# An antibody Fv against a helix-turn-helix protein from Oscillospiraceae

The target, a helix-turn-helix protein from Oscillospiraceae or possibly one domain of it: MRAYLVELRKKHDLSQQDVADYVGISRQYYNAIENGIRQKKMDVTLITKFADLFKTSLQRICDAESEWQDENQ

The starting Fv: VH: EVQLVESGGGLVQPGGSLRLSCAASGYTFTSYGINWVRQAPGKGLEWVGWINAGTGKPTYAADFKRRFTFSLDTSKSTAYLQMNSLRAEDTAVYYCAKGILPTGSGPLLLDVWGQGTLVTVSS VL: DIQLTQSPSSLSASVGDRVTITCSASQDISKFLNWYQQKPGKAPKVLIYFAKMSQSGVPSRFSGSGSGTDFTLTISSLQPEDFATYYCQQGDYYGSTFGQGTKVEIK

This is the structural model for those sequences.
Amino acid sequence: MRAYLVELRKKHDLSQQDVADYVGISRQYYNAIENGIRQKKMDVTLITKFADLFKTSLQRICDAESEWQDENQ
Amino acid sequence: EVQLVESGGGLVQPGGSLRLSCAASGYTFTSYGINWVRQAPGKGLEWVGWINAGTGKPTYAADFKRRFTFSLDTSKSTAYLQMNSLRAEDTAVYYCAKGILPTGSGPLLLDVWGQGTLVTVSS
Amino acid sequence: DIQLTQSPSSLSASVGDRVTITCSASQDISKFLNWYQQKPGKAPKVLIYFAKMSQSGVPSRFSGSGSGTDFTLTISSLQPEDFATYYCQQGDYYGSTFGQGTKVEIK
């Protein structure tokens, strides 16, 4: 599970459907991303849209993703 | 499926002009940048510039801003590179690439590229 | 203008070798260094973004590291399909530069 995505989404009071709509994917695909099943190597376009939506720097969200990948190889 | 297709390359004499096209599909055209990158035969990649497909604002590398102009037709999801006063040194394969829009201090990244179109400037 | 200098300019290696390519920036660019692969007759494609993030679909043998001015691309076990030229790149809203390229040839 990508806890950083769950925390950012909840901090902004967004549903999984809200995030999925913003980035242009299905809610099911976003749920799989959030649970670590999809995007084990994160597509740069996608993480850039997350940074934009959650109003965080691209560097910060990439650092969080890198930490998740290091823990979940 | 994101796809970019360049066209309009060909043989042109020194001092001539040529317009290249970059037709984009499979994504929201106005949400990204279109970058132009060229590669002379046997040489490395050289960034020419980019245009914001949403605002139409271009940014040129210094060496090109006098002779090269970017434009758009958003109704066709197409970007254009107008090249004027062409020289032999402009001979290259010209690529267009979808760019992640740099926001503030955010970096420029070219995630999907076309296959390129060859421009030959020869007398 | 930020200069990117790659080393080596070319190399020959055998299948299975560990290959290391470096990119040095003329000034601090934080982690904003990207790596591209270009096979003969093809367009470049992104391998690594922001120094160490692997793009979706890139094999795990490719990894990136570095920050500031010194960056490295590593191929842990070279495969026949890795015969290509590799470029580092940086850029922002105002402009972009590429390194001169590193050609990797299979022995």
């Amino acid at each position: 599970m990508r806890a950083y995505l769950v925390e950012l989404r909840k901090k902004h009071d967004l549903s999984q459907q809200d995030v999925a709509d913003y980035v242009g994917i299905s809610r099911q695909y976003y749920n799989a991303i959030e649970n670590g099943i999809r995007q084990k190597k994160m597509d740069v376009t996608l993480i850039t849209k997350f940074a934009d939506l959650f109003k965080t720097s691209l560097q910060r969200i990439c650092d969080a993703e890198s930490e998740w990948q290091d823990e979940n190889q | 499926e994101v796809q970019l297709v360049e066209s309009g390359g060909g043989l042109v004499q020194p001092g001539g002009s040529l317009r290249l096209s970059c037709a984009a599909s499979g994504y929201t055209f106005t949400s990204y940048g279109i970058n132009w990158v060229r590669q002379a035969p046997g040489k490395g990649l050289e960034w020419v510039g980019w245009i914001n497909a949403g605002t139409g604002k271009p940014t040129y590398a210094a060496d090109f801003k006098r002779r090269f102009t970017f434009s758009l037709d958003t109704s066709k999801s197409t970007a254009y590179l107008q090249m004027n006063s062409l020289r032999a040194e402009d001979t290259a394969v010209y690529y267009c690439a979808k760019g992640i829009l740099p926001t503030g201090s955010g970096p420029l990244l070219l995630d999907v590229w076309g296959q390129g179109t060859l421009v030959t400037v020869s007398s | 203008d930020i200069q990117l200098t790659q080393s080596p300019s070319s190399l020959s290696a055998s299948v299975g070798d560990r290959v290391t390519i470096t990119c040095s920036a003329s000034q601090d660019i934080s982690k904003f260094l990207n790596w591209y692969q270009q096979k003969p007759g093809k367009a470049p494609k992104v391998l690594i973004y922001f120094a160490k993030m692997s793009q979706s679909g890139v094999p795990s043998r490719f990894s990136g590291s570095g920050s500031g001015t010194d960056f490295t691309l590593t191929i842990s076990s070279l495969q026949p399909e890795d015969f290509a030229t590799y470029y580092c790149q940086q850029g922002d809203y105002y402009g972009s530069t590429f390194g001169q390229g590193t050609k990797v040839e299979i022995k």

The site comprised a target loop around K41, M42 and D43, the helix following it from V44 to K49, and another helical stretch from L58 to S66. In the starting design, CDR-H3 met V44, T45 and T48, CDR-L1 reached Q59 and D63, and CDR-L2 and the adjoining framework lay across both the loop and the helices.

Binder residues carry H: or L: and are numbered sequentially along each chain; residues without a prefix are the target's. Each trial modified the best design so far, called the parent sequence. All structures were predicted, and every verdict on binding came from scoring those models rather than from experiment.

## Trial 1

Changing Y to D at position H:32 and I to T at position H:100 was predicted to impair binding. H:Y32 had only grazed T45 and K49, whereas H:I100 had packed against T45 and T48. The variant could not be placed reliably on the target. Both changes traded hydrophobic surface for smaller polar groups, but their effects could not be separated.

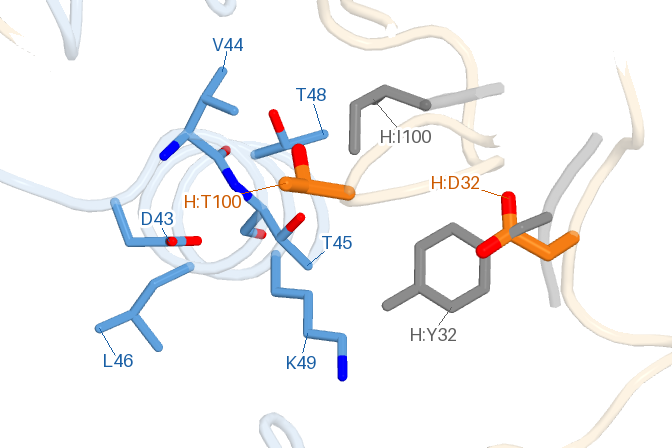
The changes at H:32 and H:100 near T45, T48 and K49, overlaid on the parent's pose, with old side chains gray, new ones orange and target residues blue. Here and below, any dashes link polar atoms that lie close in one sampled model; the description keeps to bonds found in a majority of the models.

## Trial 2

L to G at position H:109 was far inferior by the score. This CDR-H3 leucine had packed against V44, and without it the docking became uncertain. Glycine probably left the valine poorly covered and may also have loosened the loop.

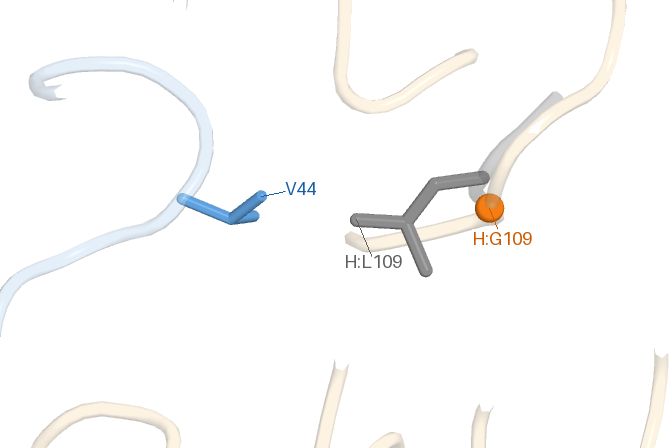
L to G at H:109 beside V44, superimposed on the parent's pose.

## Trial 3

L to Y at position H:109, together with S to G at position L:30, was predicted to impair binding. The leucine had rested on V44, while the serine had hardly reached Q59. No dependable binding mode emerged. Tyrosine may have fitted poorly against the valine, although the CDR-L1 glycine could also have contributed.

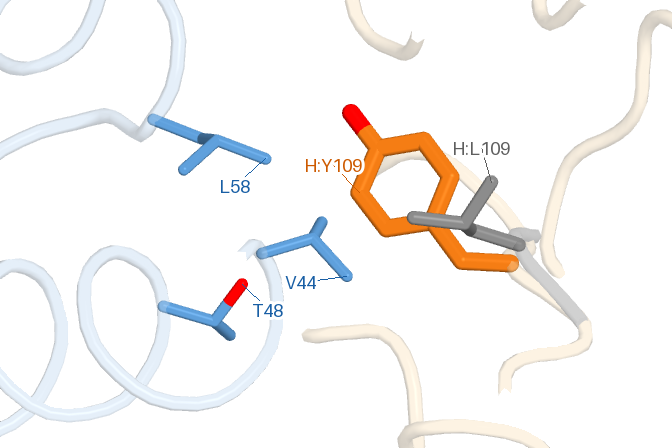
L to Y at H:109, with V44, T48 and L58.

## Trial 4

The pairing of S to D at position L:30 with F to Y at position L:50 was predicted to impair binding severely. L:S30 had been at the rim near Q59, and L:F50 had packed on L58 and C62. With the variant's orientation unresolved, either a hydroxyl on that nonpolar patch or a new negative charge near the acidic D63 could have been responsible.

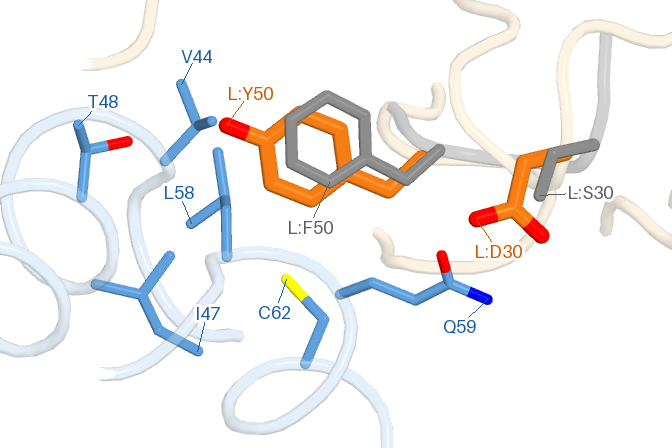
The changes at L:30 and L:50 near L58, Q59 and C62, laid onto the parent's pose.

## Trial 5

On its own, S to F at position L:30 proved far inferior by the score. The serine's marginal contact with Q59 did not explain so large an effect, and the variant gave no trustworthy complex to inspect. A bulky ring might have disturbed CDR-L1 or its approach to the helix.

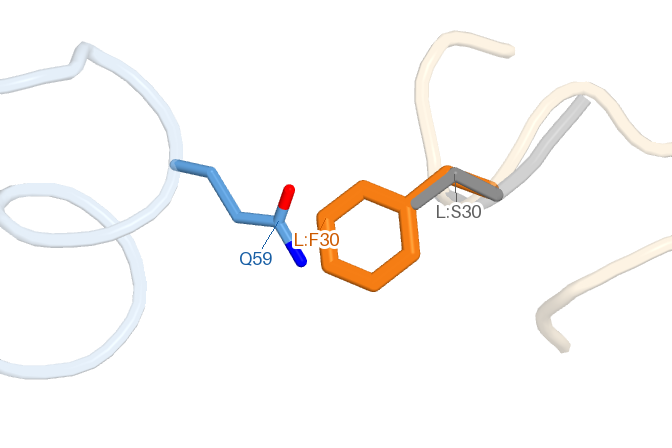
S to F at L:30 next to Q59, overlaid on the parent's pose.

## Trial 6

S to F at position L:54 was predicted to impair binding greatly. The small CDR-L2 serine had lain against K41, and with phenylalanine the Fv had no well-defined placement. There was perhaps too little room for a ring beside the target loop.

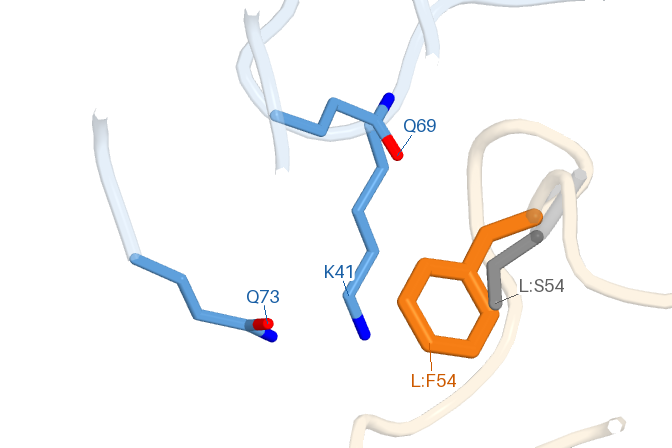
S to F at L:54, with K41, Q69 and Q73.

## Trial 7

F to I at position L:50 left predicted binding about the same. Isoleucine kept the packing on L58 but lost that on C62, and nearby L:M53 no longer packed on S66. Hydrophobic cover of L58 appeared to be enough here, with no need for an aromatic ring. The parent sequence was retained.

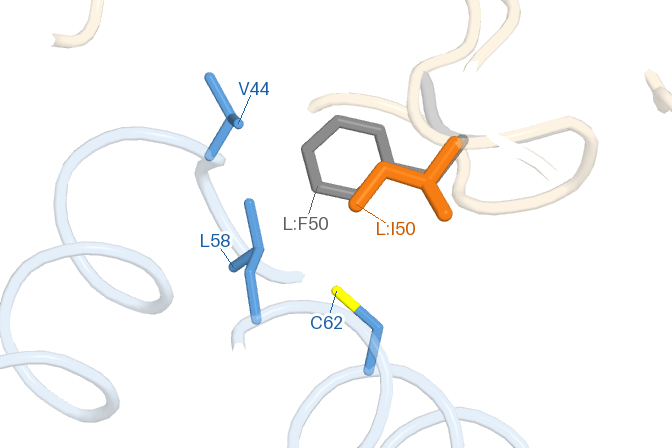
F to I at L:50, among V44, L58 and C62.

## Trial 8

A variant with M to F at position L:53 and Q to F at position L:55 was inferior by the score. The methionine had lain along C62, E65 and S66. The glutamine had packed on D43 and V44, hydrogen bonding to D43 and to the V44 backbone. Phenylalanine offers neither methionine's flexibility nor glutamine's amide, but the uncertain model could not show which loss mattered.

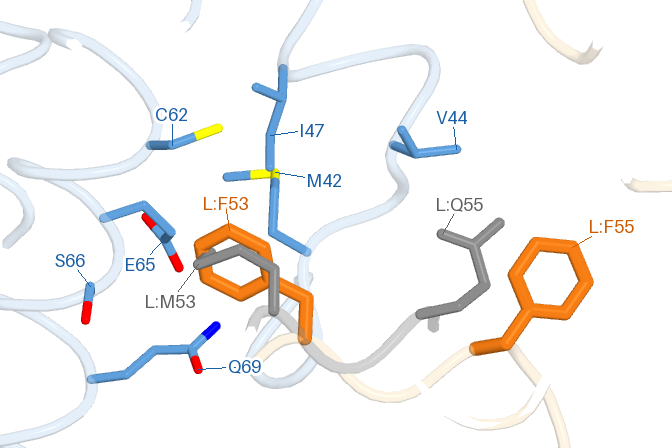
The changes to F at L:53 and L:55, with M42, V44, C62, E65 and S66.

## Trial 9

Y to V at position L:49 was predicted to impair binding sharply. This framework tyrosine had packed on V44 and I47 while hydrogen bonding to the backbone of M42. Valine, short and without a hydroxyl, could probably do neither job, and no convincing complex was obtained.

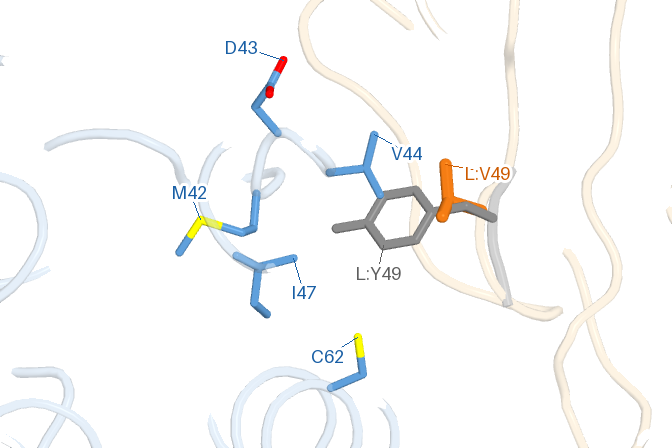
Y to V at L:49 near M42, V44 and I47, superimposed on the parent's pose.

## Trial 10

Y to F at position L:49 was also inferior by the score, though less so than valine. Phenylalanine preserved the ring but lacked the hydroxyl needed for the bond to M42, and its placement remained doubtful. Together, the two trials suggested that both ring packing and the hydrogen bond contributed.

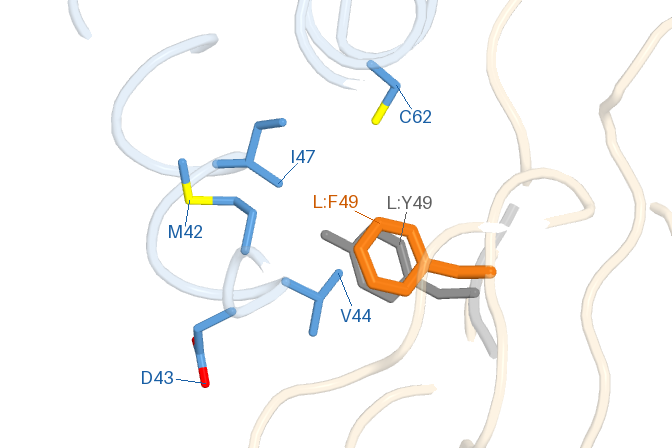
Y to F at L:49, facing M42, V44 and I47.

## Trial 11

With Q to P at position L:55, the design was far inferior by the score. Proline has no side-chain group to replace the glutamine's hydrogen bonds to D43 and the V44 backbone, and it restricts the binder's own main chain. Either could explain why the Fv no longer docked in a reliable way.

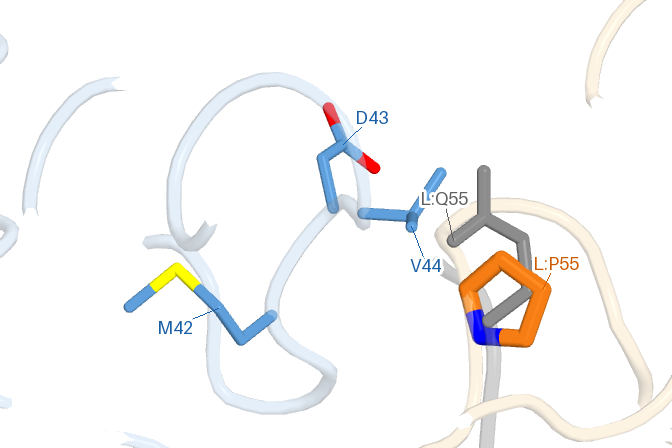
Q to P at L:55, alongside M42, D43 and V44.

## Trial 12

K to F at position L:31 was predicted to improve binding greatly. The CDR-L1 lysine had formed a salt bridge with D63; phenylalanine instead packed on L58 and Q59. L:K52 took over the pairing with D63, giving up its hydrogen bond to S66. H:I100 gained packing on V44 and L:Y49 on D43, while H:K98 and H:D111 lost their hydrogen bonds to T45.

The likely benefit was more hydrophobic burial, with D63 still given a charged partner. This variant became the parent sequence.

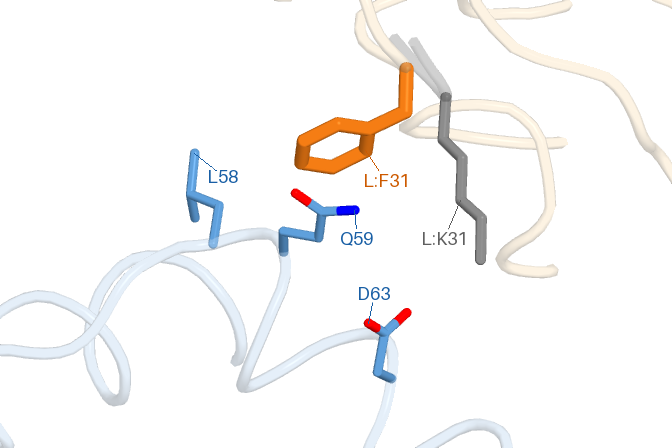
K to F at L:31, with L58, Q59 and D63.

## Trial 13

Combining F to Y at position L:32 with S to Y at position L:56 gave a design superior by the score. Either ring at L:32 only brushed L58. At L:56, serine had packed on D43 alone, whereas tyrosine also reached Q39, although L:Y49 lost its packing on D43. Broader cover of the loop was a plausible reason, but neither change was tested alone. Both were carried forward.

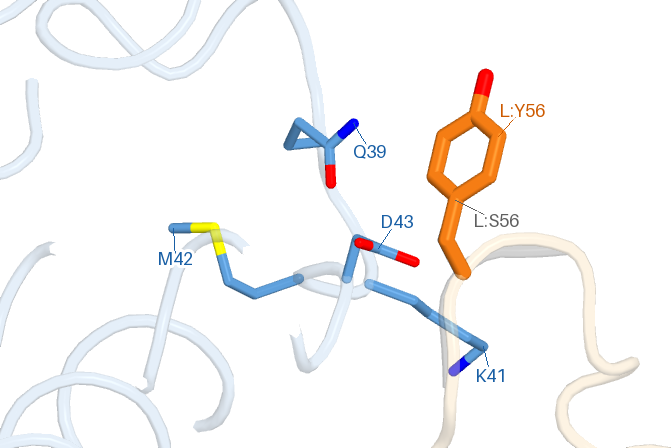
S to Y at L:56, beside Q39, K41, M42 and D43.

## Trial 14

Y to D at position L:56 was predicted to impair binding markedly. Aspartate exchanged the packing on Q39 for a hydrogen bond and still touched D43, on which L:Y49 packed again. These contacts evidently did not make up for removing the ring and setting a carboxylate beside the target's own. The tyrosine stayed.

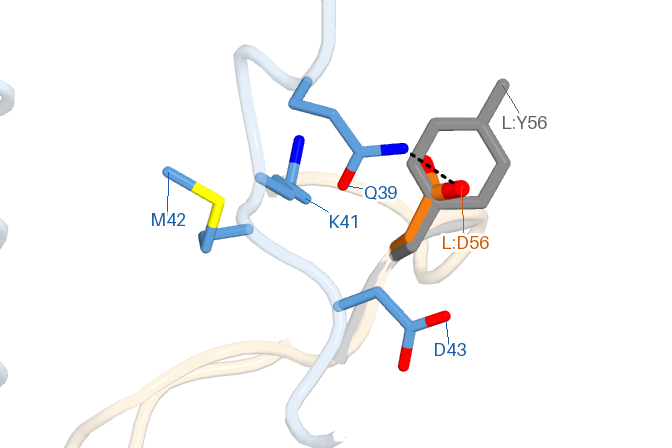
Y to D at L:56, near Q39 and D43.

## Trial 15

S to G at position L:54 was predicted to improve binding. Serine had packed on K41, whereas glycine only skimmed K41 and M42. L:S60 lost its hydrogen bond to K41, and L:Y49 regained packing on D43. Removing the side chain may have let CDR-L2 settle more comfortably against the target loop. The glycine joined the parent sequence.

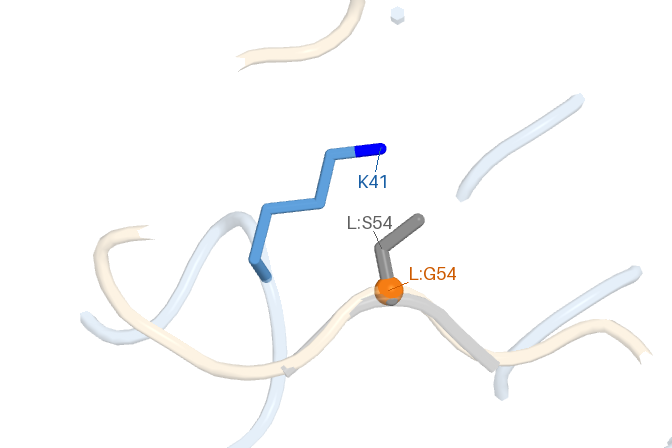
S to G at L:54, opposite K41.

## Trial 16

G to Q at position L:54 was inferior by the score. Glutamine restored packing on K41, which also gained hydrogen bonds to L:S60 and the backbone of L:V58. These added contacts did not explain the decline. Given the serine and phenylalanine results, the position seemed to favor minimal bulk or glycine's backbone freedom, and glycine was kept.

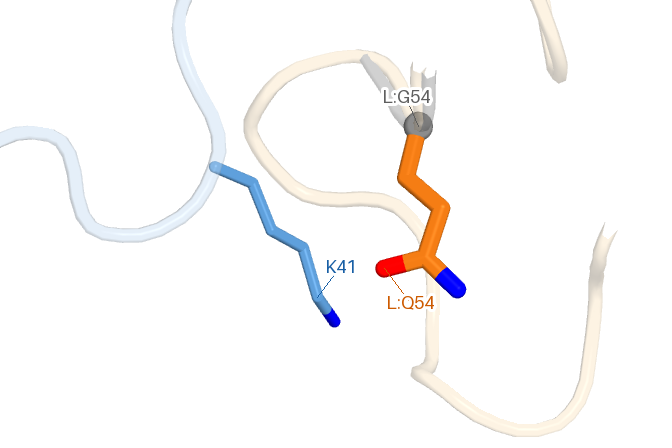
G to Q at L:54, next to K41.

## The final design

The best design came from trial 15: VH: EVQLVESGGGLVQPGGSLRLSCAASGYTFTSYGINWVRQAPGKGLEWVGWINAGTGKPTYAADFKRRFTFSLDTSKSTAYLQMNSLRAEDTAVYYCAKGILPTGSGPLLLDVWGQGTLVTVSS VL: DIQLTQSPSSLSASVGDRVTITCSASQDISFYLNWYQQKPGKAPKVLIYFAKMGQYGVPSRFSGSGSGTDFTLTISSLQPEDFATYYCQQGDYYGSTFGQGTKVEIK

It carried four light-chain changes: K to F at L:31, F to Y at L:32, S to G at L:54 and S to Y at L:56. It was far superior to the start by the score, with a confidently modelled interface.

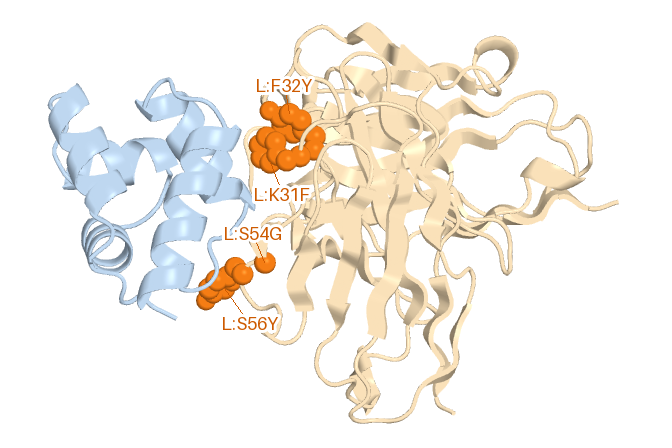
The final complex, with the target pale blue, the binder pale orange and the side chains that differ from the start as orange spheres.

## What this target wants from a binder

The predictions favored hydrophobic cover of two patches. Around V44, this came from H:I100, H:L109 and L:Y49, with H:L101 on nearby T48. Around L58, it came from phenylalanine at L:31 and a nonpolar residue at L:50, where phenylalanine and isoleucine served about equally. L:M53 continued the contact along C62 and E65.

The polar groups that appeared most useful were those meeting the target's backbone: the L:Y49 hydroxyl at M42 and the L:Q55 amide at V44. L:K52 supplied a positive partner for D63. Along the target loop, the models preferred tyrosine at L:56, covering Q39 and D43, and glycine at L:54.

They disfavored stripping the side chain from H:109, removing the ring or hydroxyl from L:49, and introducing proline at L:55, aspartate at L:56, phenylalanine at L:30 or larger side chains at L:54. Hydrogen bonds to K41 and T45 appeared dispensable, as the best design did without them.